# Substitutions in a minibinder against ribosomal protein uL18

The target is bacterial uL18, a protein of the large ribosomal subunit that associates with 5S RNA.

Target sequence: MGKSTDRSLARHRRRKRVRKKIFGTRDRPRLSLHKSNRYIYAQLIDDTEGKTLVFASSTKSSKTKGSSAKSLKVAEDLGKRLAGELKKKGIKQLVLDRNGYPYHGRIKIIAEVLRSQGIIF

The site centers on the target's beta strands, which present His34, Tyr39, Tyr41 and the stretch from Thr52 to Thr59. Beside them lie a loop containing Ser36 and Asn37 and a helical face carrying Arg81, Glu85 and Lys89.

The binder is an 81-residue miniprotein with a strand and two helices at this site.

Starting binder sequence: SDFERFPDGGEDVVEVGPNLDRPEVQALIRRAFRLLLEILELEEEKEEEEGEEREEIQREIEEKEARMRATLREIRRLLAQ

All structures and binding effects described here come from computation, and none is a laboratory measurement. Each variant is built on the current lead, initially the starting design, and compared with it.

1. D12A shortens a binder loop residue whose backbone hydrogen-bonds to the target's Thr59. The substitution is predicted to be harmless but brings no gain, so it is not kept. Ala12 loses that bonding and only grazes the target's Ser58, which suggests that this attachment contributes little.

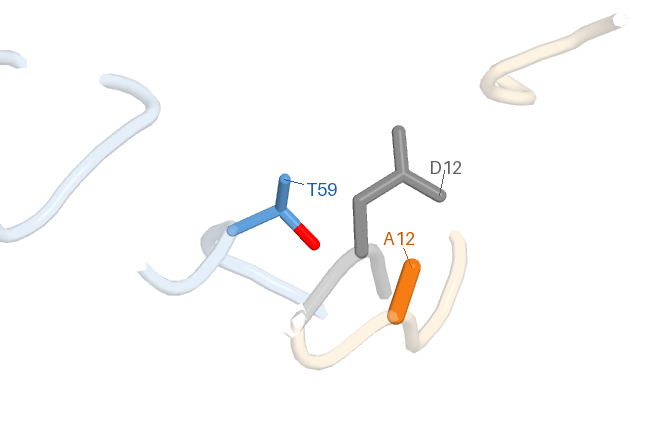
D12A near the target's Thr59, with the old side chain in gray, the new one in orange and target residues in blue. Throughout, dashed lines are the polar contacts of just the one model drawn; only those that persist from model to model count as bonds in the text.

2. E15D trims a glutamate on the binder's strand that rests against the target's Arg81 and forms a salt bridge with it. Computed binding holds steady, and the lead stays. The binder shifts, leaving Asp15 without the bridge and just brushing the target's Phe55. The charge pair appears dispensable.

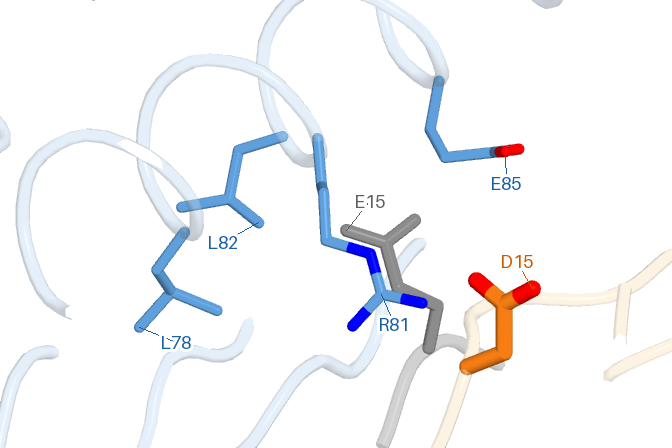
E15D with the target's Leu78, Arg81, Leu82 and Glu85.

3. V16L enlarges a strand residue that lies against the target's Phe55. The variant performs on a par with the lead in silico and is set aside. Leu16 touches the target's Ala56 and Glu85 instead, apparently trading one patch of packing for another of similar value.

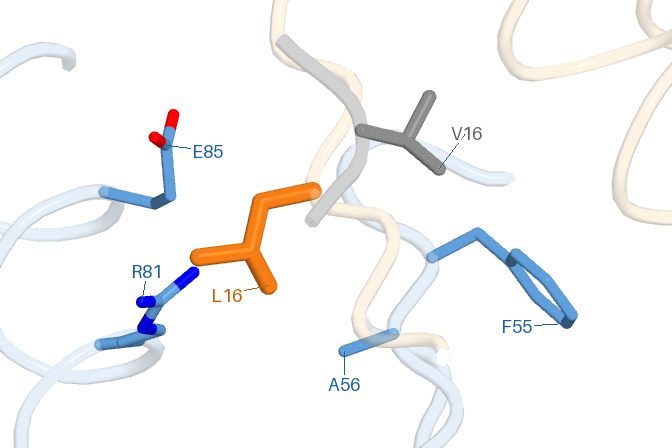
V16L among the target's Phe55, Ala56, Arg81 and Glu85.

4. A32L and L72M alter both binder helices. Ala32, in the first, has no stable target contact, while Leu72, in the second, meets the target's Phe55. Predicted binding is essentially unchanged, and neither is kept. Leu32 reaches the target's Tyr41 and Phe55, and Met72 still touches Phe55. However, the binder moves, separating its Leu40 from the target's His34 and its Glu65 from the target's Tyr39. Gains and losses may cancel.

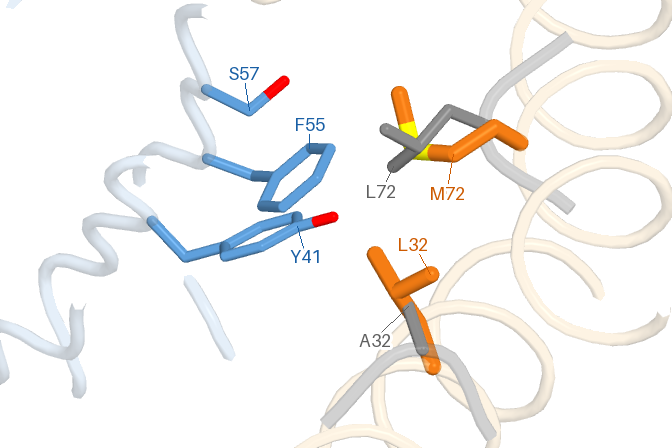
A32L and L72M beside the target's Tyr41, Phe55 and Ser57.

5. V16L returns with its strand neighbor G17N. Val16 lies against the target's Phe55, and Gly17 only skims the target's Glu85. This variant underperforms in silico and is dropped. No reliable bound arrangement emerges, so there are no new contacts to interpret. Since V16L alone is neutral, suspicion falls on Asn17 or the combination, perhaps because asparagine tends to suit strands poorly.

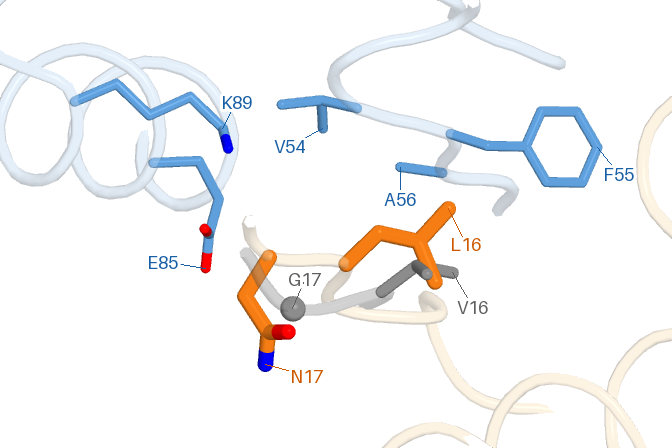
V16L and G17N near the target's Val54, Phe55, Ala56, Glu85 and Lys89.

6. F33I and E44I put isoleucines into the first helix, where Phe33 contacts the target's His34 and Glu44 forms a salt bridge with the target's Arg11. Computed binding goes down, and the pair is rejected. The binder cannot be placed on the target with confidence. Losing the aromatic ring, the charge pair or both could be responsible.

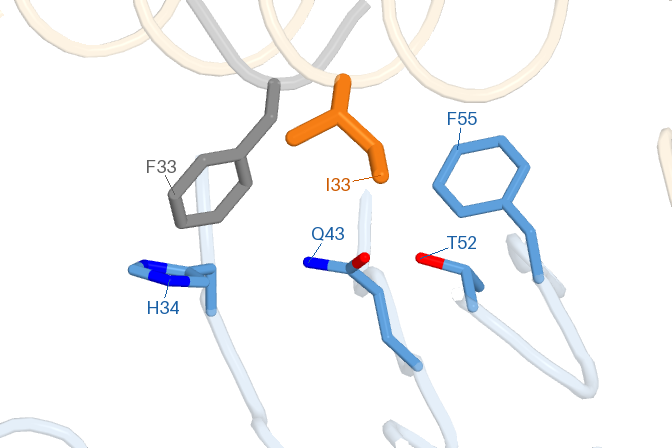
F33I with the target's His34, Gln43, Thr52 and Phe55.

7. P18S replaces the proline just past the binder's strand, whose backbone hydrogen-bonds to the target's Lys89. The result is a better predicted binder and becomes the current lead. Ser18 keeps that bond and adds one to the target's Glu85 as the binder settles into a shifted position. Serine can donate hydrogen bonds to a carboxylate, which proline cannot, and its freer backbone may also help.

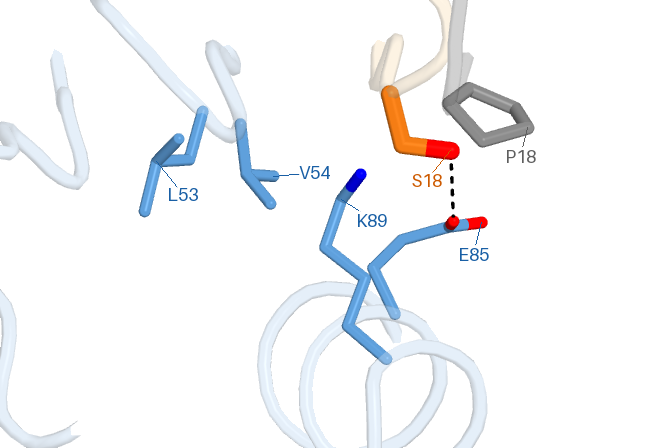
P18S beside the target's Leu53, Val54, Glu85 and Lys89.

8. L40I changes the shape of a first-helix side chain that, in the current lead, touches the target's Ser36. The substitution is predicted to be helpful and is carried forward. Ile40 contacts the target's Lys35 as well as Ser36, and the binder's Leu37 now meets the target's His34. Leucine and isoleucine are the same size, so branching closer to the backbone probably gives a snugger fit here.

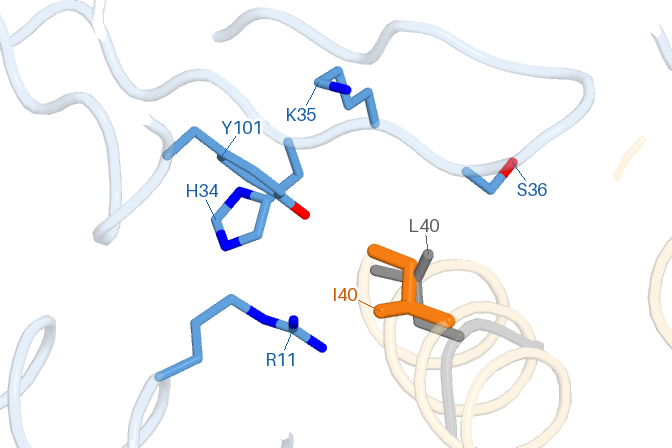
L40I with the target's Arg11, His34, Lys35, Ser36 and Tyr101.

9. L36F puts an aromatic ring in the first helix, where Leu36 nestles against the target's His34, Tyr39 and Tyr41. Computed binding barely moves, so leucine stays. Phe36 extends to the target's Lys35, Ser36 and Ile40, but the binder's Met68 and Ile75 lose touch with the target's Tyr41 and Phe55, respectively. The ring may gain its contacts at the second helix's expense.

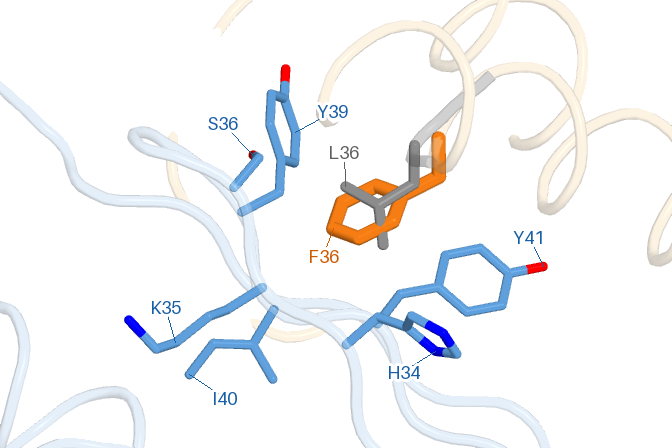
L36F against the target's His34, Lys35, Ser36, Tyr39, Ile40 and Tyr41.

10. G17F and M68F add phenylalanines to the strand and second helix. In the current lead, Gly17 makes a backbone hydrogen bond with the target's Phe55, and Met68 lies against the target's Tyr39 and Tyr41. The variant outperforms the lead in silico, and both substitutions are kept. Phe17 preserves the backbone pairing and adds side-chain packing on Phe55, while Phe68 retains both tyrosine contacts. The binder's Val14 also reaches the target's Arg81, and its Arg69 bonds to Tyr39, though some helix packing is lost. Rings plausibly suit this aromatic surface, but neither substitution can be credited separately.

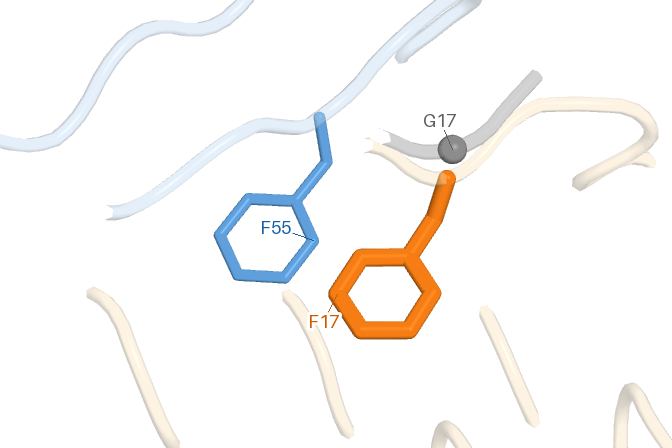
G17F next to the target's Phe55.

11. L36F is tried on the updated lead, in which Leu36 touches only the target's Tyr41. It is predicted to be neutral and is not adopted. The ring again spreads across the target from His34 to Tyr41, while the binder's Asp12 loses a hydrogen bond to the target's Ser61. Broader contact at position 36 does not seem to bring stronger predicted binding.

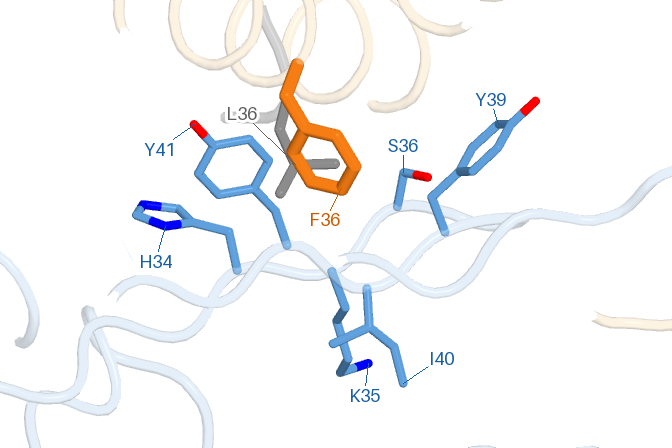
L36F in the updated lead, with the target's His34, Ser36, Tyr39 and Tyr41.

12. V16Q and R69K affect the strand and second helix. Val16 now sits against the target's Ala56, Arg81 and Glu85, and Arg69 hydrogen-bonds to the target's Tyr39. Computed binding falls sharply, and the variant is discarded. Gln16 bonds to Glu85 but leaves Ala56, and the binder's Val14 loses its packing on the target's Leu78 and its bond to Arg81. Lys69 hardly reaches Tyr39. A polar group may disrupt the strand's packing, although the lost arginine bond could matter too.

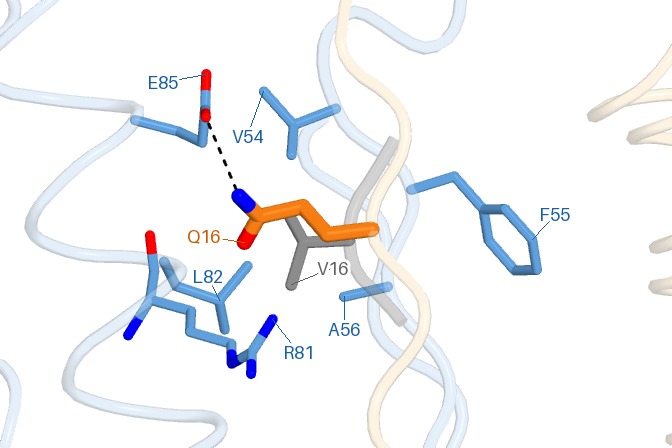
V16Q among the target's Val54, Phe55, Ala56, Arg81, Leu82 and Glu85.

13. D12N removes the charge from the loop aspartate, which now touches the target's Thr59, Lys60 and Val74 and hydrogen-bonds to its Ser61. The change is harmless in silico, with no gain to justify keeping it. Asn12 has no lasting target contact. As with D12A, this loop's interactions look expendable.

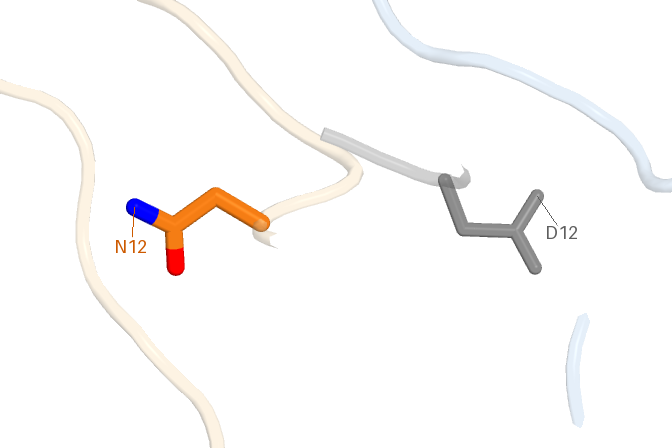
D12N, with the old binder overlaid on the new pose and no target residue close enough to draw.

14. E15K reverses a charge on the strand, and F17H introduces a smaller, more polar ring. Glu15 pairs through its backbone with the target's Ser57, while Phe17 both pairs with and leans on the target's Phe55. This is a poorer predicted binder and is dropped. Those contacts all survive, so they do not explain the decline, though the binder's Asp12 loses some of its own. Histidine may pack less favorably, or lysine may be unwelcome on an already basic target.

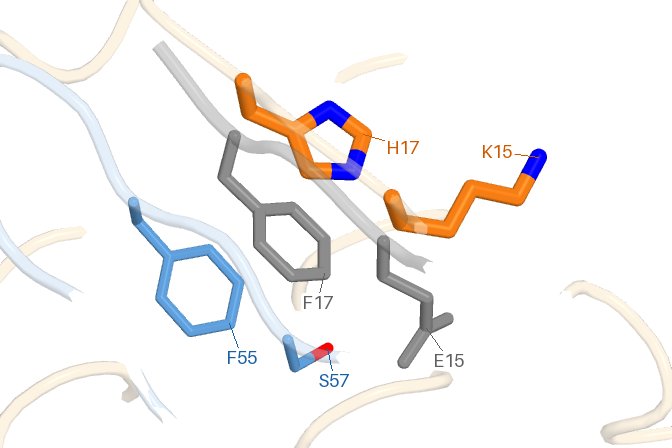
E15K and F17H alongside the target's Phe55 and Ser57.

15. I57L alters a second-helix residue with no regular target contact. The variant matches the lead in silico, and the lead is retained. Leu57 makes no stable contact either, as might be expected of a conservative change outside the interface.

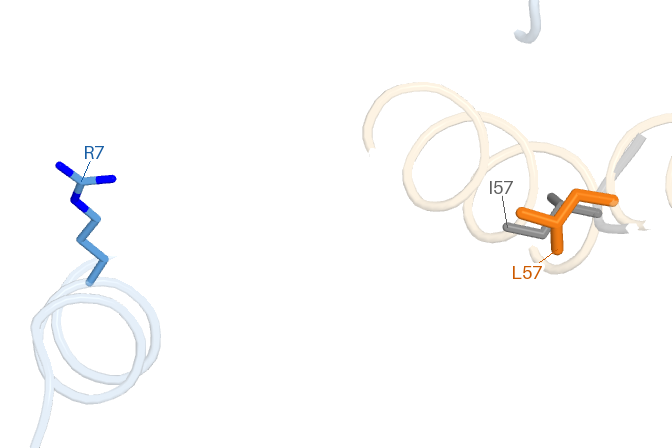
I57L with the target's Arg7.

16. L37A shrinks a first-helix residue that touches the target's His34, while E53R reverses a second-helix charge that has no steady target partner. Together they are predicted to be harmful, and neither is kept. Ala37 and Arg53 both lack stable target contacts, and the binder's Glu65 and Phe68 come away from the target's Tyr39, despite some new packing elsewhere. Losing the leucine is a plausible cause, but the added positive charge cannot be ruled out.

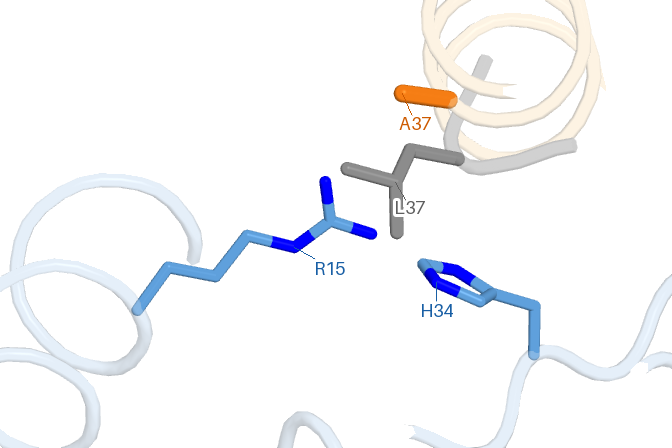
L37A near the target's Arg15 and His34.

17. E41D shortens a first-helix glutamate that has no persistent contact with the target. Computed binding stays level, so the lead stands. Asp41 likewise finds no partner, and a salt bridge appearing between the binder's Glu44 and the target's Arg11 brings no evident net benefit.

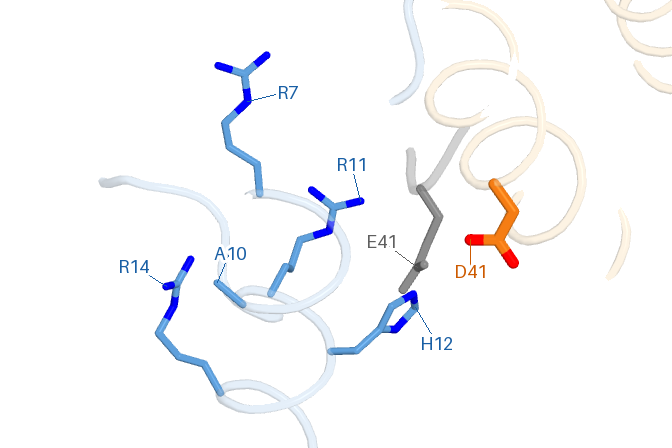
E41D with the target's Arg7, Ala10, Arg11, His12 and Arg14.

18. R5A removes a long, charged side chain from the binder's opening loop, where it does not steadily engage the target. The substitution is predicted to make no real difference and is left out. Ala5 also stays off the target, suggesting that this position has little part in the interface.

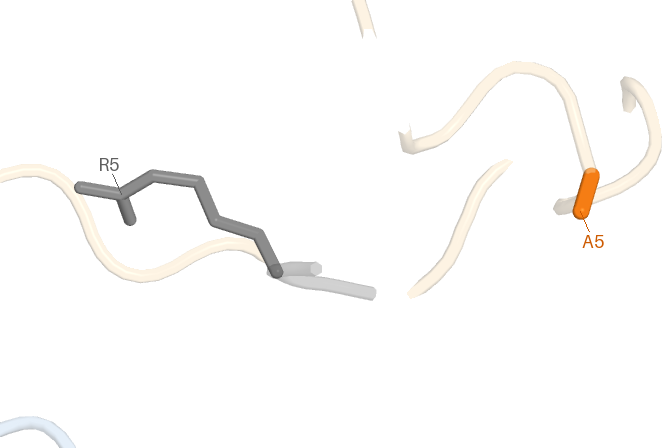
R5A, with the old binder superimposed on the new pose and no target residue near enough to show.

19. L36Y places tyrosine at the first-helix position where leucine meets the target's Tyr41. The variant underperforms in silico and is rejected. Tyr36 packs broadly and hydrogen-bonds to the backbone of the target's His34, Ser36 and Tyr39. Meanwhile, the binder's Leu37, Ile40 and Glu43 lose their packing on the target's His34, Lys35 and Ser36, respectively. Phenylalanine is tolerated here, so the extra hydroxyl is the likely problem, perhaps wedging the helix away from the target.

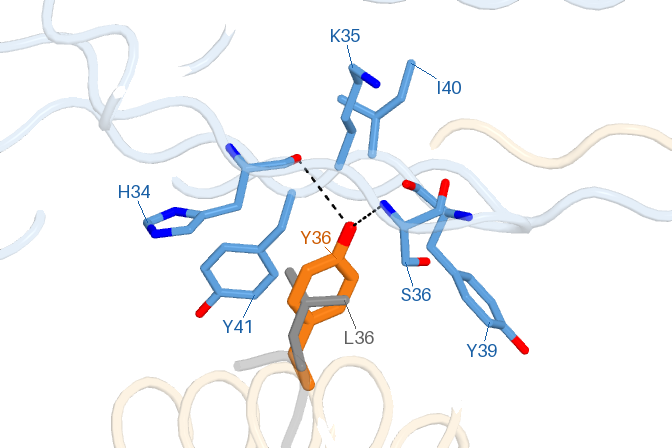
L36Y against the target's His34, Lys35, Ser36, Tyr39, Ile40 and Tyr41.

The best design overall is variant 10, which carries G17F, P18S, L40I and M68F. It is a far better predicted binder than the starting design, and its interface is modelled with confidence.

Final binder sequence: SDFERFPDGGEDVVEVFSNLDRPEVQALIRRAFRLLLEIIELEEEKEEEEGEEREEIQREIEEKEARFRATLREIRRLLAQ

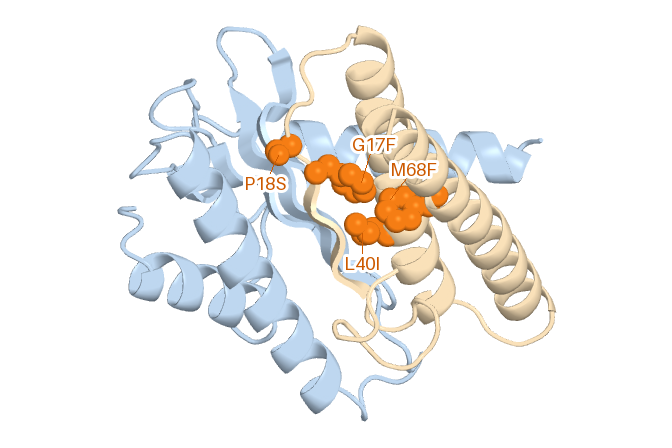
The final complex, with the target in pale blue, the binder in pale orange and side chains that differ from the start as orange spheres.

Against this target, the predictions favor a binder strand that pairs through backbone hydrogen bonds, with binder positions 13, 15 and 17 meeting the target's Thr59, Ser57 and Phe55. Hydrophobic side chains at 14 and 16 fit against the target's neighboring helix, with valine and leucine comparable at 16 in the starting design. At 18, the favored residue is a small hydrogen-bond donor, serine, that can reach the target's Glu85.

The predictions also favor nonpolar cover for the target's His34, Tyr39, Tyr41 and Phe55. The binder supplies it with Ile29, Phe33, Leu36, Leu37 and Leu72, plus Phe17 and Phe68, whose benefit is seen only as a pair. Isoleucine is preferred to leucine at 40, against the target's Lys35 and Ser36. At the rim, the binder's Gln26, Glu43 and Arg69 hydrogen-bond to the target's Thr52, Asn37 and Tyr39.

The clearest thing to avoid is tyrosine at binder position 36. Polar replacements at 16 or 17 and smaller side chains at 33 or 37 also accompany weaker predicted binding, though each comes with a second substitution that may share the blame. The single substitutions tried at 5, 12, 15, 41 and 57 change little. Overall, the predictions favor side chains that fit while leaving their neighbors seated, since extra contacts at one position can cost packing elsewhere.